Biochemist: The target is an anti-sigma factor antagonist from Spirochaetota, possibly a single domain of it: MKYVLEEGKGSVTIKIEEELLNTQNSEELKTILNELYIKGNRQIEMDLSRVKATNSSGIGKILFFYKKLSEEGGSLKIKAISKDLKETFKLLRLDKLFNL

The starting antibody Fv, numbered sequentially along each chain, is: VH: DVQLQESGPSLVKPSQTLSLTCSVTGDSISSNAYSWIRKFPGNRLEYMGFVSSNGRTFYNPSLKSRISITRDTSKNQYYLDLNSVTTEDTATYYCANLSGTYWGQGTLVTVSA VL: DIVLTQSPATLSVTPGNSVSLSCRASQSIDMYLHWYQQKSHESPRLLIKYVSTLLSGIPSRFSGSGSGTDFTLSINSVETEDFGMYFCQQRLTYPLTFGGGTKLEIK

Backbone model:
């Protein structure tokens, strides 16, 4: 999976450089997010502006880490999102959860 | 090539502070997270804690107020202090990077009167 | 804390035969499980990350499987250099915890 990490002063941003977040690369995403968590990151931001579509596996990975970080006083935020993917989040009632 | 080596006393008396040093070569400790792990007699491993690349620490709650992990980035070393030791702290102590891909050789510390 | 229970505690095997080592978690850890090997007088060596991903340089006779609470390390055609201790470790949440280990020894 192609991605870029950008470290801030209290957060890390992962920008997904894939147009499709499918079952295969969402497993890689899960691994990358866990490594950020294990390294001590508790404020994680996702840039999904290049992602046009995903499936239940991709959504599930994002929701899993949202809950995990929230329970430990951190956050998983969506910094940017494509128009197409935002409509998918609205259909799933996830837009309010991520303030979209 | 990354190498880690523990150093410190092999014998510590009860109620004293156990202090160990991990010397790192081949990598900068300011760029990665580094851990202390110990192995008790009987082969039980315990993850003690780590210091992150930004200097923030995470400790096993079982060691809570007794443990301190610090570092000196100019010497490329990080340290373990374990206060108020008892004989139950007798173990082989390892330093390792957080991912677990590089480990020191380990140092046996015996806590005995 | 998440408890990892490894079984059997000791496994005796003749070189050339295959074995499976079990690791069971007290609660679901999804796929956040690593396997380590420790031979006599050596430090632990990471063999497998995230259930099934072999580290570079690890022989293909090693494999891992499982998810959730039940995990297995398999060694196909055990070689003499494989004898030693094997530990699982969960990496889902802090504190990171290890299993009690399985000793693989010559029969």
């Amino acid at each position: 999976m192609k991605y870029v990490l950008e470290e801030g002063k209290g957060s890390v941003t992962i920008k997904i450089e894939e147009e499709l977040l499918n079952t295969q690369n969402s497993e890689e995403l899960k691994t990358i997010l866990n490594e950020l968590y294990i390294k001590g990151n508790r404020q994680i931001e996702m840039d999904l502006s290049r992602v046009k579509a995903t499936n239940s596996s991709g959504i599930g990975k994002i929701l899993f880490f949202y809950k995990k970080l929230s329970e430990e006083g951190g956050s998983l935020k969506i910094k940017a999102i494509s128009k197409d993917l935002k409509e998918t989040f609205k259909l799933l009632r996830l837009d309010k959860l991520f303030n979209l | 090539d990354v190498q880690l080596q523990e150093s410190g006393p092999s014998l510590v008396k009860p109620s004293q502070t156990l202090s160990l040093t991990c010397s790192v070569t081949g990598d900068s400790i300011s760029s990665n997270a580094y851990s202390w792990i110990r192995k008790f007699p009987g082969n039980r491993l315990e993850y003690m804690g780590f210091v992150s690349s930004n200097g923030r620490t995470f400790y096993n709650p079982s060691l809570k107020s007794r443990i301190s992990i610090t570092r000196d980035t100019s010497k490329n070393q990080y340290y373990l202090d374990l206060n108020s030791v008892t004989t139950e702290d007798t173990a082989t102590y390892y330093c390792a990077n957080l991912s677990g891909t590089y480990w020191g050789q380990g140092t046996l510390v015996t806590v005995s009167a | 804390d998440i408890v990892l229970t490894q079984s059997p505690a000791t496994l005796s095997v003749t070189p050339g035969n295959s074995v499976s080592l079990s690791c069971r978690a007290s609660q679901s850890i999804d796929m956040y499980l690593h396997w380590y090997q420790q031979k006599s007088h050596e430090s632990p060596r990471l063999l497998i990350k995230y259930v099934s991903t072999l580290l570079s340089g690890i022989p293909s006779r090693f494999s891992g499987s499982g998810s959730g609470t039940d995990f297995t390390l398999s060694i196909n055609s055990v070689e003499t250099e494989d004898f030693g201790m094997y530990f699982c470790q969960q990496r889902l949440t802090y504190p990171l915890t290890f299993g009690g280990g399985t000793k693989l020894e010559i029969k």

Structural biologist: All the complexes are computer models, and every binding outcome is predicted from them rather than measured.

Biochemist: What happens with heavy Arg56Tyr? That CDR-H2 arginine has no steady contact with the target.

Structural biologist: It is strongly disfavored by the calculation. The variant has no reliable binding pose, and the arginine's lack of contacts leaves the loss unexplained. The starting design remains the parent sequence.

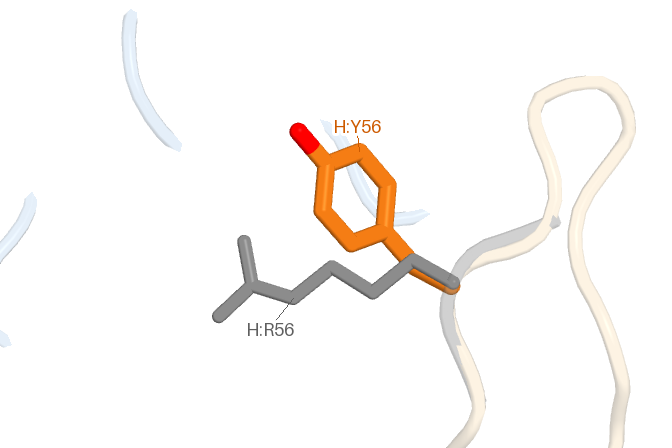
Heavy Arg56Tyr laid onto the earlier design's pose, with the old side chain gray and the new one orange; target residues, blue in these close-ups, are too distant to appear. Here and below, any dashes link polar atoms that lie close in one sampled model; the text counts only contacts that most of the models share.

Biochemist: Light Thr93, in CDR-L3, hydrogen-bonds to target Tyr37. How does Thr93Phe fare?

Structural biologist: It comes out about level and is not kept. The ring only brushes target Tyr37 and Glu72. New packing elsewhere, including heavy Phe58 against target Arg42, may offset the lost hydrogen bond.

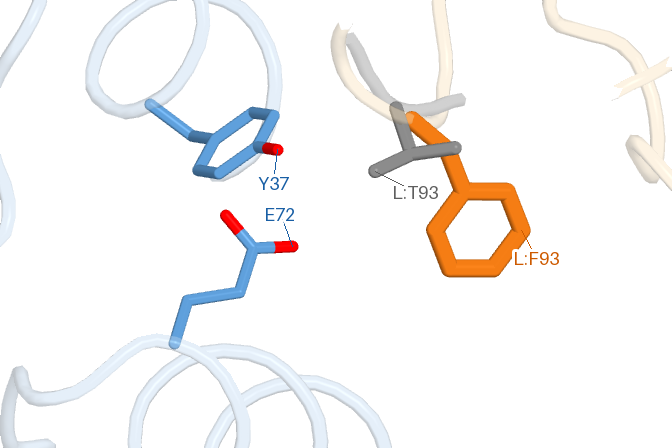
Light Thr93Phe with target Tyr37 and Glu72.

Biochemist: And light Tyr32Phe? That CDR-L1 tyrosine rests against target Lys30, Asn34, Phe64 and Phe65.

Structural biologist: The calculation favors it, so it becomes the parent sequence. The ring still meets Lys30 and Asn34, though no longer the two phenylalanines, and heavy Phe58 picks up target Arg42. The hydroxyl had no hydrogen bond to the target, so removing it may spare the cost of burying an unpaired polar group.

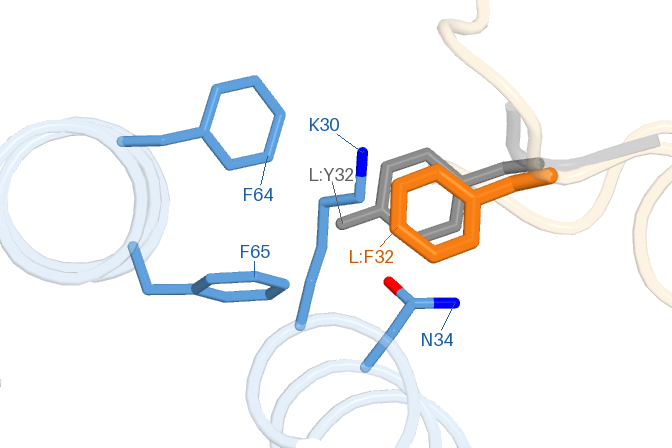
Light Tyr32Phe with target Lys30, Asn34, Phe64 and Phe65.

Biochemist: In CDR-H3, heavy Leu98 lies against target Ile38 and Lys39. What does Leu98Gln do?

Structural biologist: It comes out ahead in the prediction and is carried forward. Glutamine keeps both contacts and adds a hydrogen bond to the backbone of Ile38. That residue is near the end of a helix, where backbone carbonyls often lack partners, so a neutral amide plausibly suits it. Heavy Ala33 also reaches target Lys39, and light Phe32 settles against target Phe64 and Phe65, while heavy Phe58 loses its contacts.

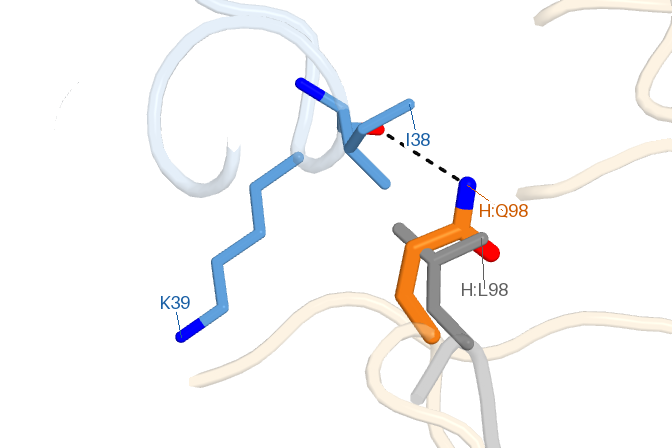
Heavy Leu98Gln with target Ile38 and Lys39.

Biochemist: Heavy Ser52, in CDR-H2, only grazes target Lys39. What about Ser52Ile?

Structural biologist: That falls far behind in the prediction and is dropped. Isoleucine and heavy Phe58 both pack against target Gly40, but light Phe32 leaves target Phe64 and Phe65, and light Tyr50 loses a hydrogen bond to target Asn34. The branched side chain may shift the whole binder, gaining a local contact at the light chain's expense.

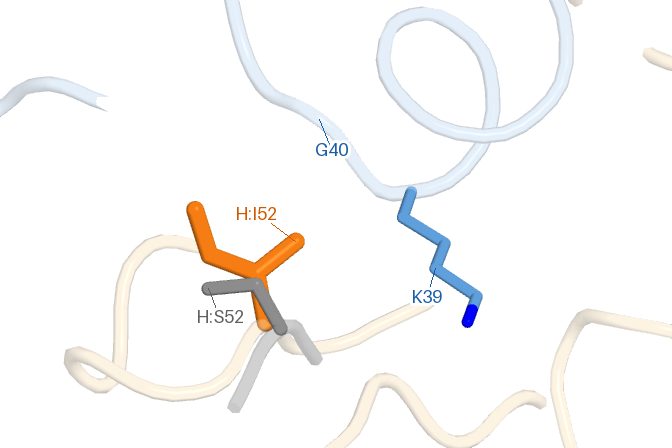
Heavy Ser52Ile with target Lys39 and Gly40.

Biochemist: Light His34, in CDR-L1, has a marginal contact with target Glu35. How does His34Tyr compare?

Structural biologist: The prediction is essentially unchanged, and histidine stays. Tyrosine finds no steady partner. Light Leu92 gains packing on target Phe64, while light Tyr50 loses target Asn34 and heavy Ala33 loses target Lys39, with no clear net effect.

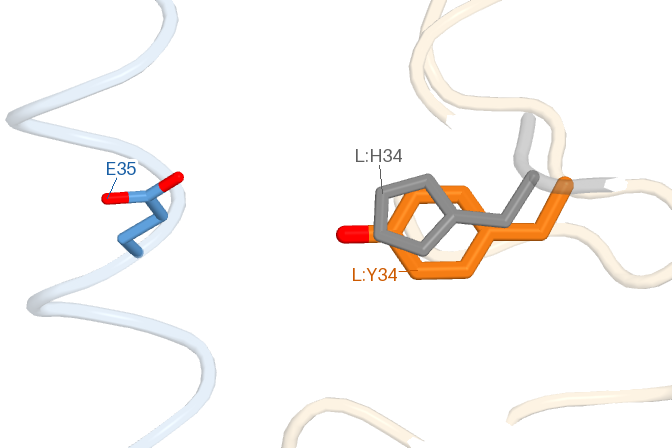
Light His34Tyr with target Glu35.

Biochemist: Heavy Gln98 packs against target Ile38 and Lys39 and bonds to the Ile38 backbone. What happens with Gln98Lys?

Structural biologist: The calculation disfavors it heavily, so glutamine stays. No dependable pose emerges, leaving no new contacts to inspect. Leucine and glutamine are both uncharged, whereas lysine would put a positive charge beside target Lys39. Repulsion, or the cost of burying that charge, is a likely cause.

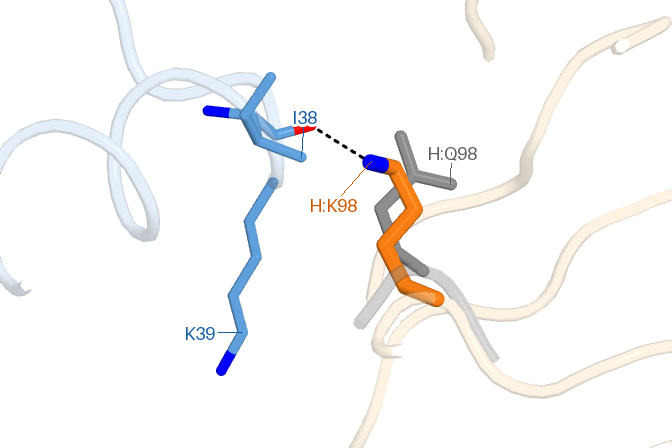
Heavy Gln98Lys with target Ile38 and Lys39.

Biochemist: Light Leu92, in CDR-L3, hydrogen-bonds through its backbone to target Lys68. And Leu92Ile?

Structural biologist: It ties with the parent sequence and is not adopted. Isoleucine makes the same bond, as one might expect when the main chain supplies it.

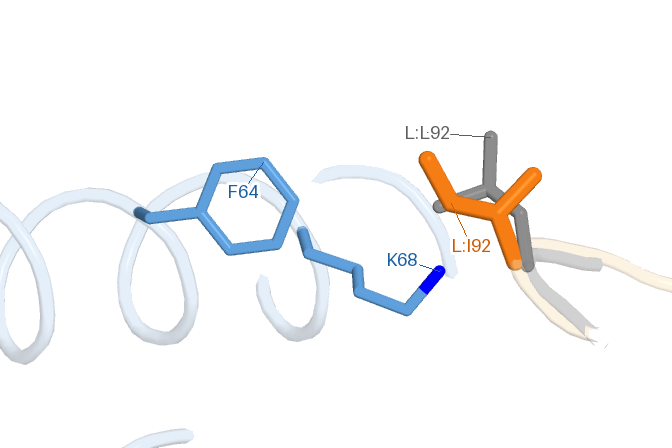
Light Leu92Ile with target Phe64 and Lys68.

Biochemist: In CDR-L2, light Tyr50 packs along target Thr31, Asn34 and Glu35 and hydrogen-bonds to the latter two. How does Tyr50Val fare?

Structural biologist: It comes out behind, and tyrosine is retained. Valine hardly reaches Thr31 and has no side-chain group for hydrogen bonding. Light Asp30 gains packing on target Lys30, but light Met31 loses target Thr31, and light Phe32 loses target Phe64 and Phe65. This polar helix face seems to need both the ring's reach and its hydroxyl.

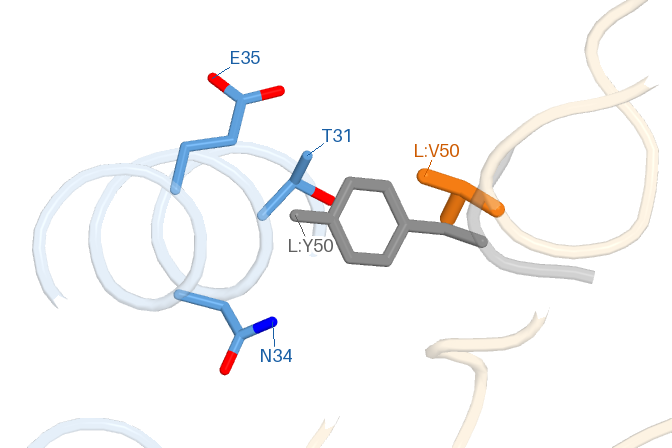
Light Tyr50Val with target Thr31, Asn34 and Glu35.

Biochemist: Back at light Leu92, with its backbone bond to target Lys68, what does Leu92Phe do?

Structural biologist: The calculation has no real preference, so leucine stays. The bond persists and the ring adds no steady contact. With leucine, isoleucine and phenylalanine performing alike, side-chain shape appears to matter little here.

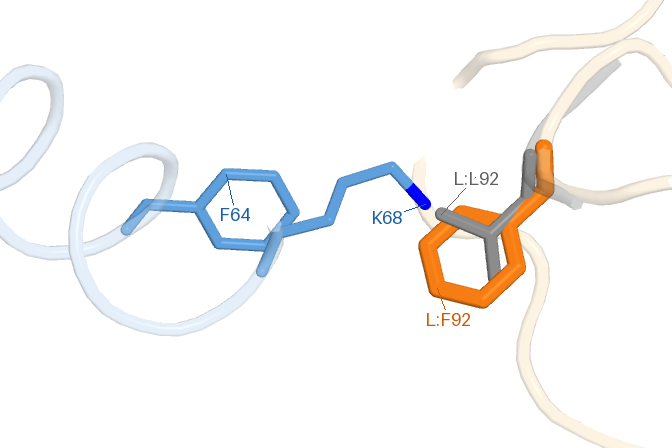
Light Leu92Phe with target Phe64 and Lys68.

Biochemist: Light Tyr94, also in CDR-L3, packs on target Tyr37 and Ile38 and hydrogen-bonds to the Ile38 backbone. What about Tyr94Met?

Structural biologist: It is roughly even in the prediction and is set aside. Methionine only skims target Tyr37, Ile38 and Arg42. Light Phe32 also loses target Phe65, and light Tyr50 its packing on target Asn34. The tyrosine's contacts apparently count for less than the structure suggests.

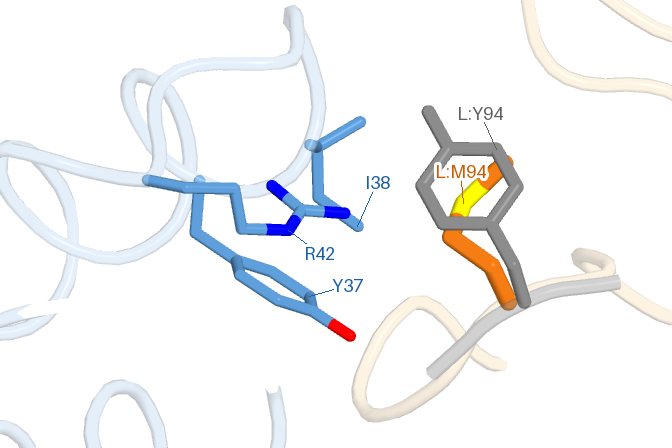
Light Tyr94Met with target Tyr37, Ile38 and Arg42.

Biochemist: Its neighbor, light Pro95, makes no lasting contact with the target. How does Pro95Arg compare?

Structural biologist: It is favored by the calculation and joins the parent sequence. Arginine makes no lasting contact either. Light Tyr94, however, trades its packing and its bond to target Ile38 for a hydrogen bond from its own backbone to target Tyr37, and heavy Phe58 regains target Gly40. Replacing proline may let the loop rearrange, although the contacts do not show why that helps or whether arginine itself matters.

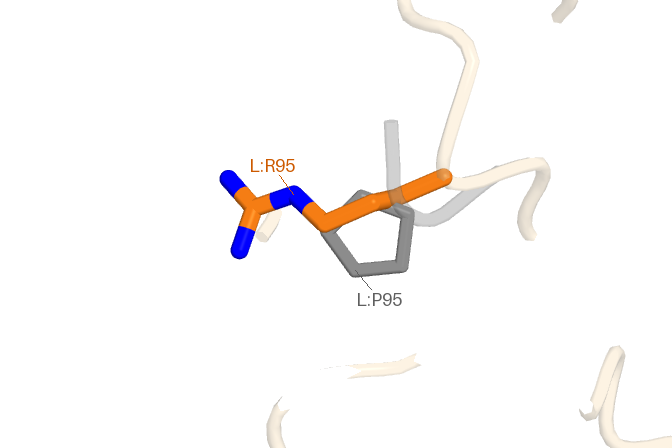
Light Pro95Arg, with no target residue near enough to draw.

Biochemist: Light Met31, in CDR-L1, sits against target Lys30 and Thr31. What happens with Met31Phe?

Structural biologist: The prediction puts it behind, so methionine stays. Phenylalanine touches the same residues, and the contacts therefore do not explain the drop. A flexible chain may simply fit this helix surface better than a rigid ring.

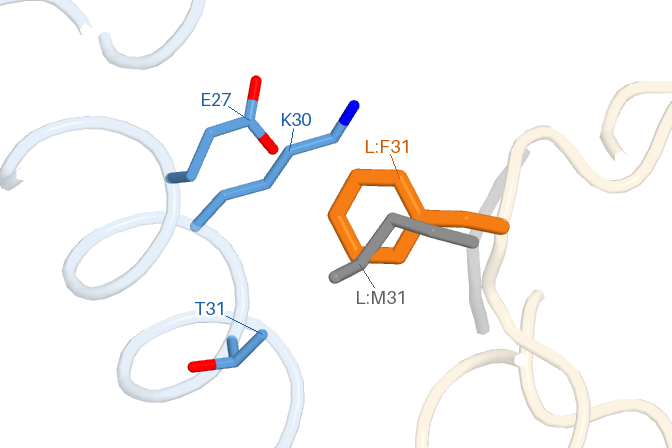
Light Met31Phe with target Glu27, Lys30 and Thr31.

Biochemist: Heavy Arg56 now lightly touches target Arg42. What does Arg56Tyr do in this parent sequence?

Structural biologist: Here it comes out about level and is not kept. Tyrosine packs against Arg42, and heavy Ser99 gains a hydrogen bond to target Glu35. Light Tyr94 swaps its backbone bond for packing on target Tyr37 and Ile38, while heavy Phe58 loses target Gly40. The same substitution was strongly disfavored in the starting design, so its effect seems to depend on context. Perhaps the interface is now secure enough to absorb it.

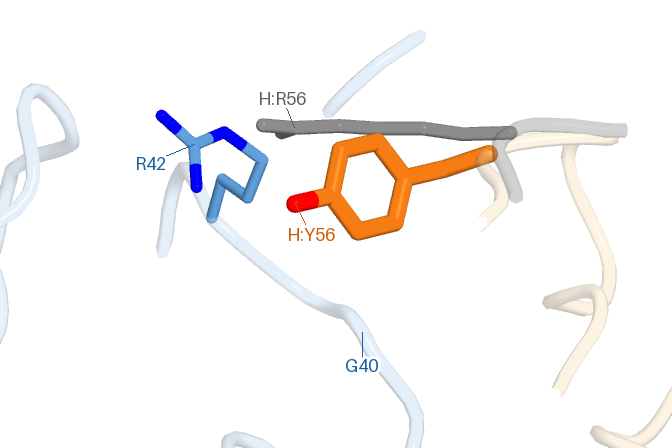
Heavy Arg56Tyr with target Gly40 and Arg42.

Biochemist: Light Tyr94 currently bonds to target Tyr37 through its backbone. How does Tyr94Val fare?

Structural biologist: It is neither favored nor disfavored, and tyrosine stays. Valine packs on target Tyr37 and Ile38 in place of that bond, and heavy Phe58 lets go of target Gly40. As with methionine, the aromatic ring appears dispensable.

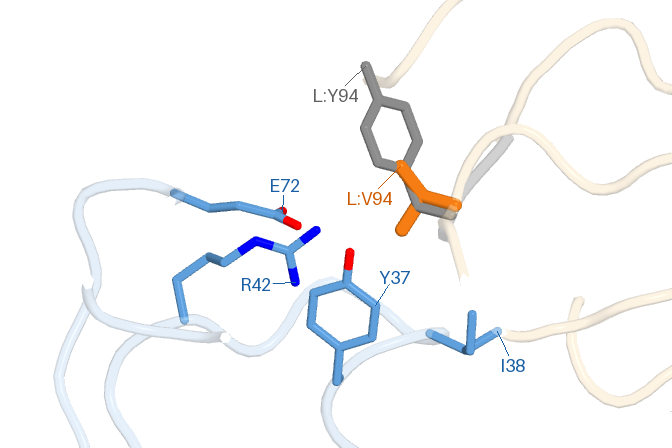
Light Tyr94Val with target Tyr37, Ile38, Arg42 and Glu72.

Biochemist: Heavy Thr101, in CDR-H3, has no steady partner on the target. And Thr101Asp?

Structural biologist: The prediction hardly moves, so threonine stays. Aspartate also finds no partner, and its charge is probably too remote to matter.

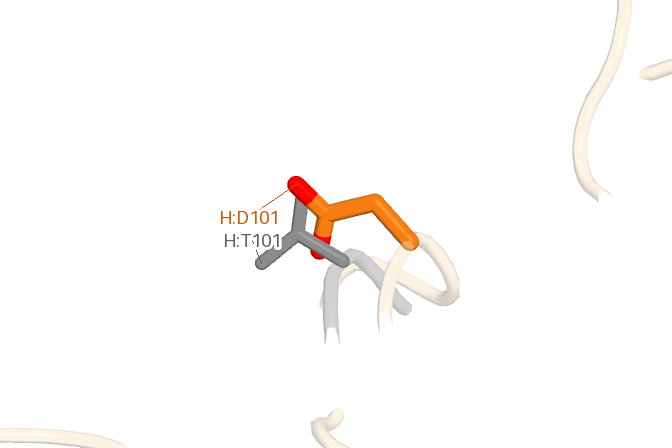
Heavy Thr101Asp, with no target residue within drawing range.

Biochemist: Which design is best overall?

Structural biologist: The one carrying light Tyr32Phe, heavy Leu98Gln and light Pro95Arg. It comes out far ahead of the starting design in the prediction, with a confidently modeled interface.

Its sequence is: VH: DVQLQESGPSLVKPSQTLSLTCSVTGDSISSNAYSWIRKFPGNRLEYMGFVSSNGRTFYNPSLKSRISITRDTSKNQYYLDLNSVTTEDTATYYCANQSGTYWGQGTLVTVSA VL: DIVLTQSPATLSVTPGNSVSLSCRASQSIDMFLHWYQQKSHESPRLLIKYVSTLLSGIPSRFSGSGSGTDFTLSINSVETEDFGMYFCQQRLTYRLTFGGGTKLEIK

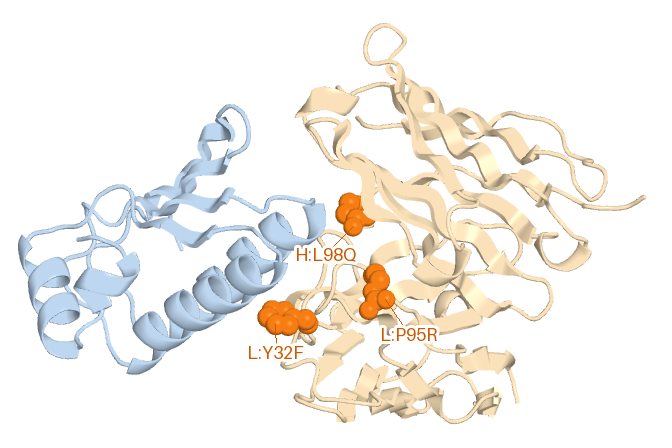
The final complex, with the target pale blue, the binder pale orange and the side chains that differ from the start as orange spheres.

Biochemist: What does this target want from a binder?

Structural biologist: The predictions favor close coverage of the helix face from target Lys30 to Lys39. At light 32 they prefer a ring without a hydroxyl, lying against target Lys30, Asn34, Phe64 and Phe65. Light 50 suits a tyrosine that bonds to target Asn34 and Glu35, and light 31 suits flexible methionine. Heavy 98 does best with a neutral amide that reaches the backbone of target Ile38. At light 95, arginine is preferred to proline, probably indirectly.

The model also has salt bridges from light Asp30 to target Lys30 and from light Arg91 to target Glu35, with heavy Ala33, Phe50 and Phe58 around target Lys39 and Gly40, though no variant tests these. Light 92 and 94 bond through their backbones and tolerate the hydrophobic replacements tried.

The calculation argues against positive charge at heavy 98, branched bulk at heavy 52, a short nonpolar side chain at light 50 and phenylalanine at light 31. Tyrosine at heavy 56 is neutral at best. An added contact is not enough for a predicted gain, particularly when the light chain loses its hold on the helices.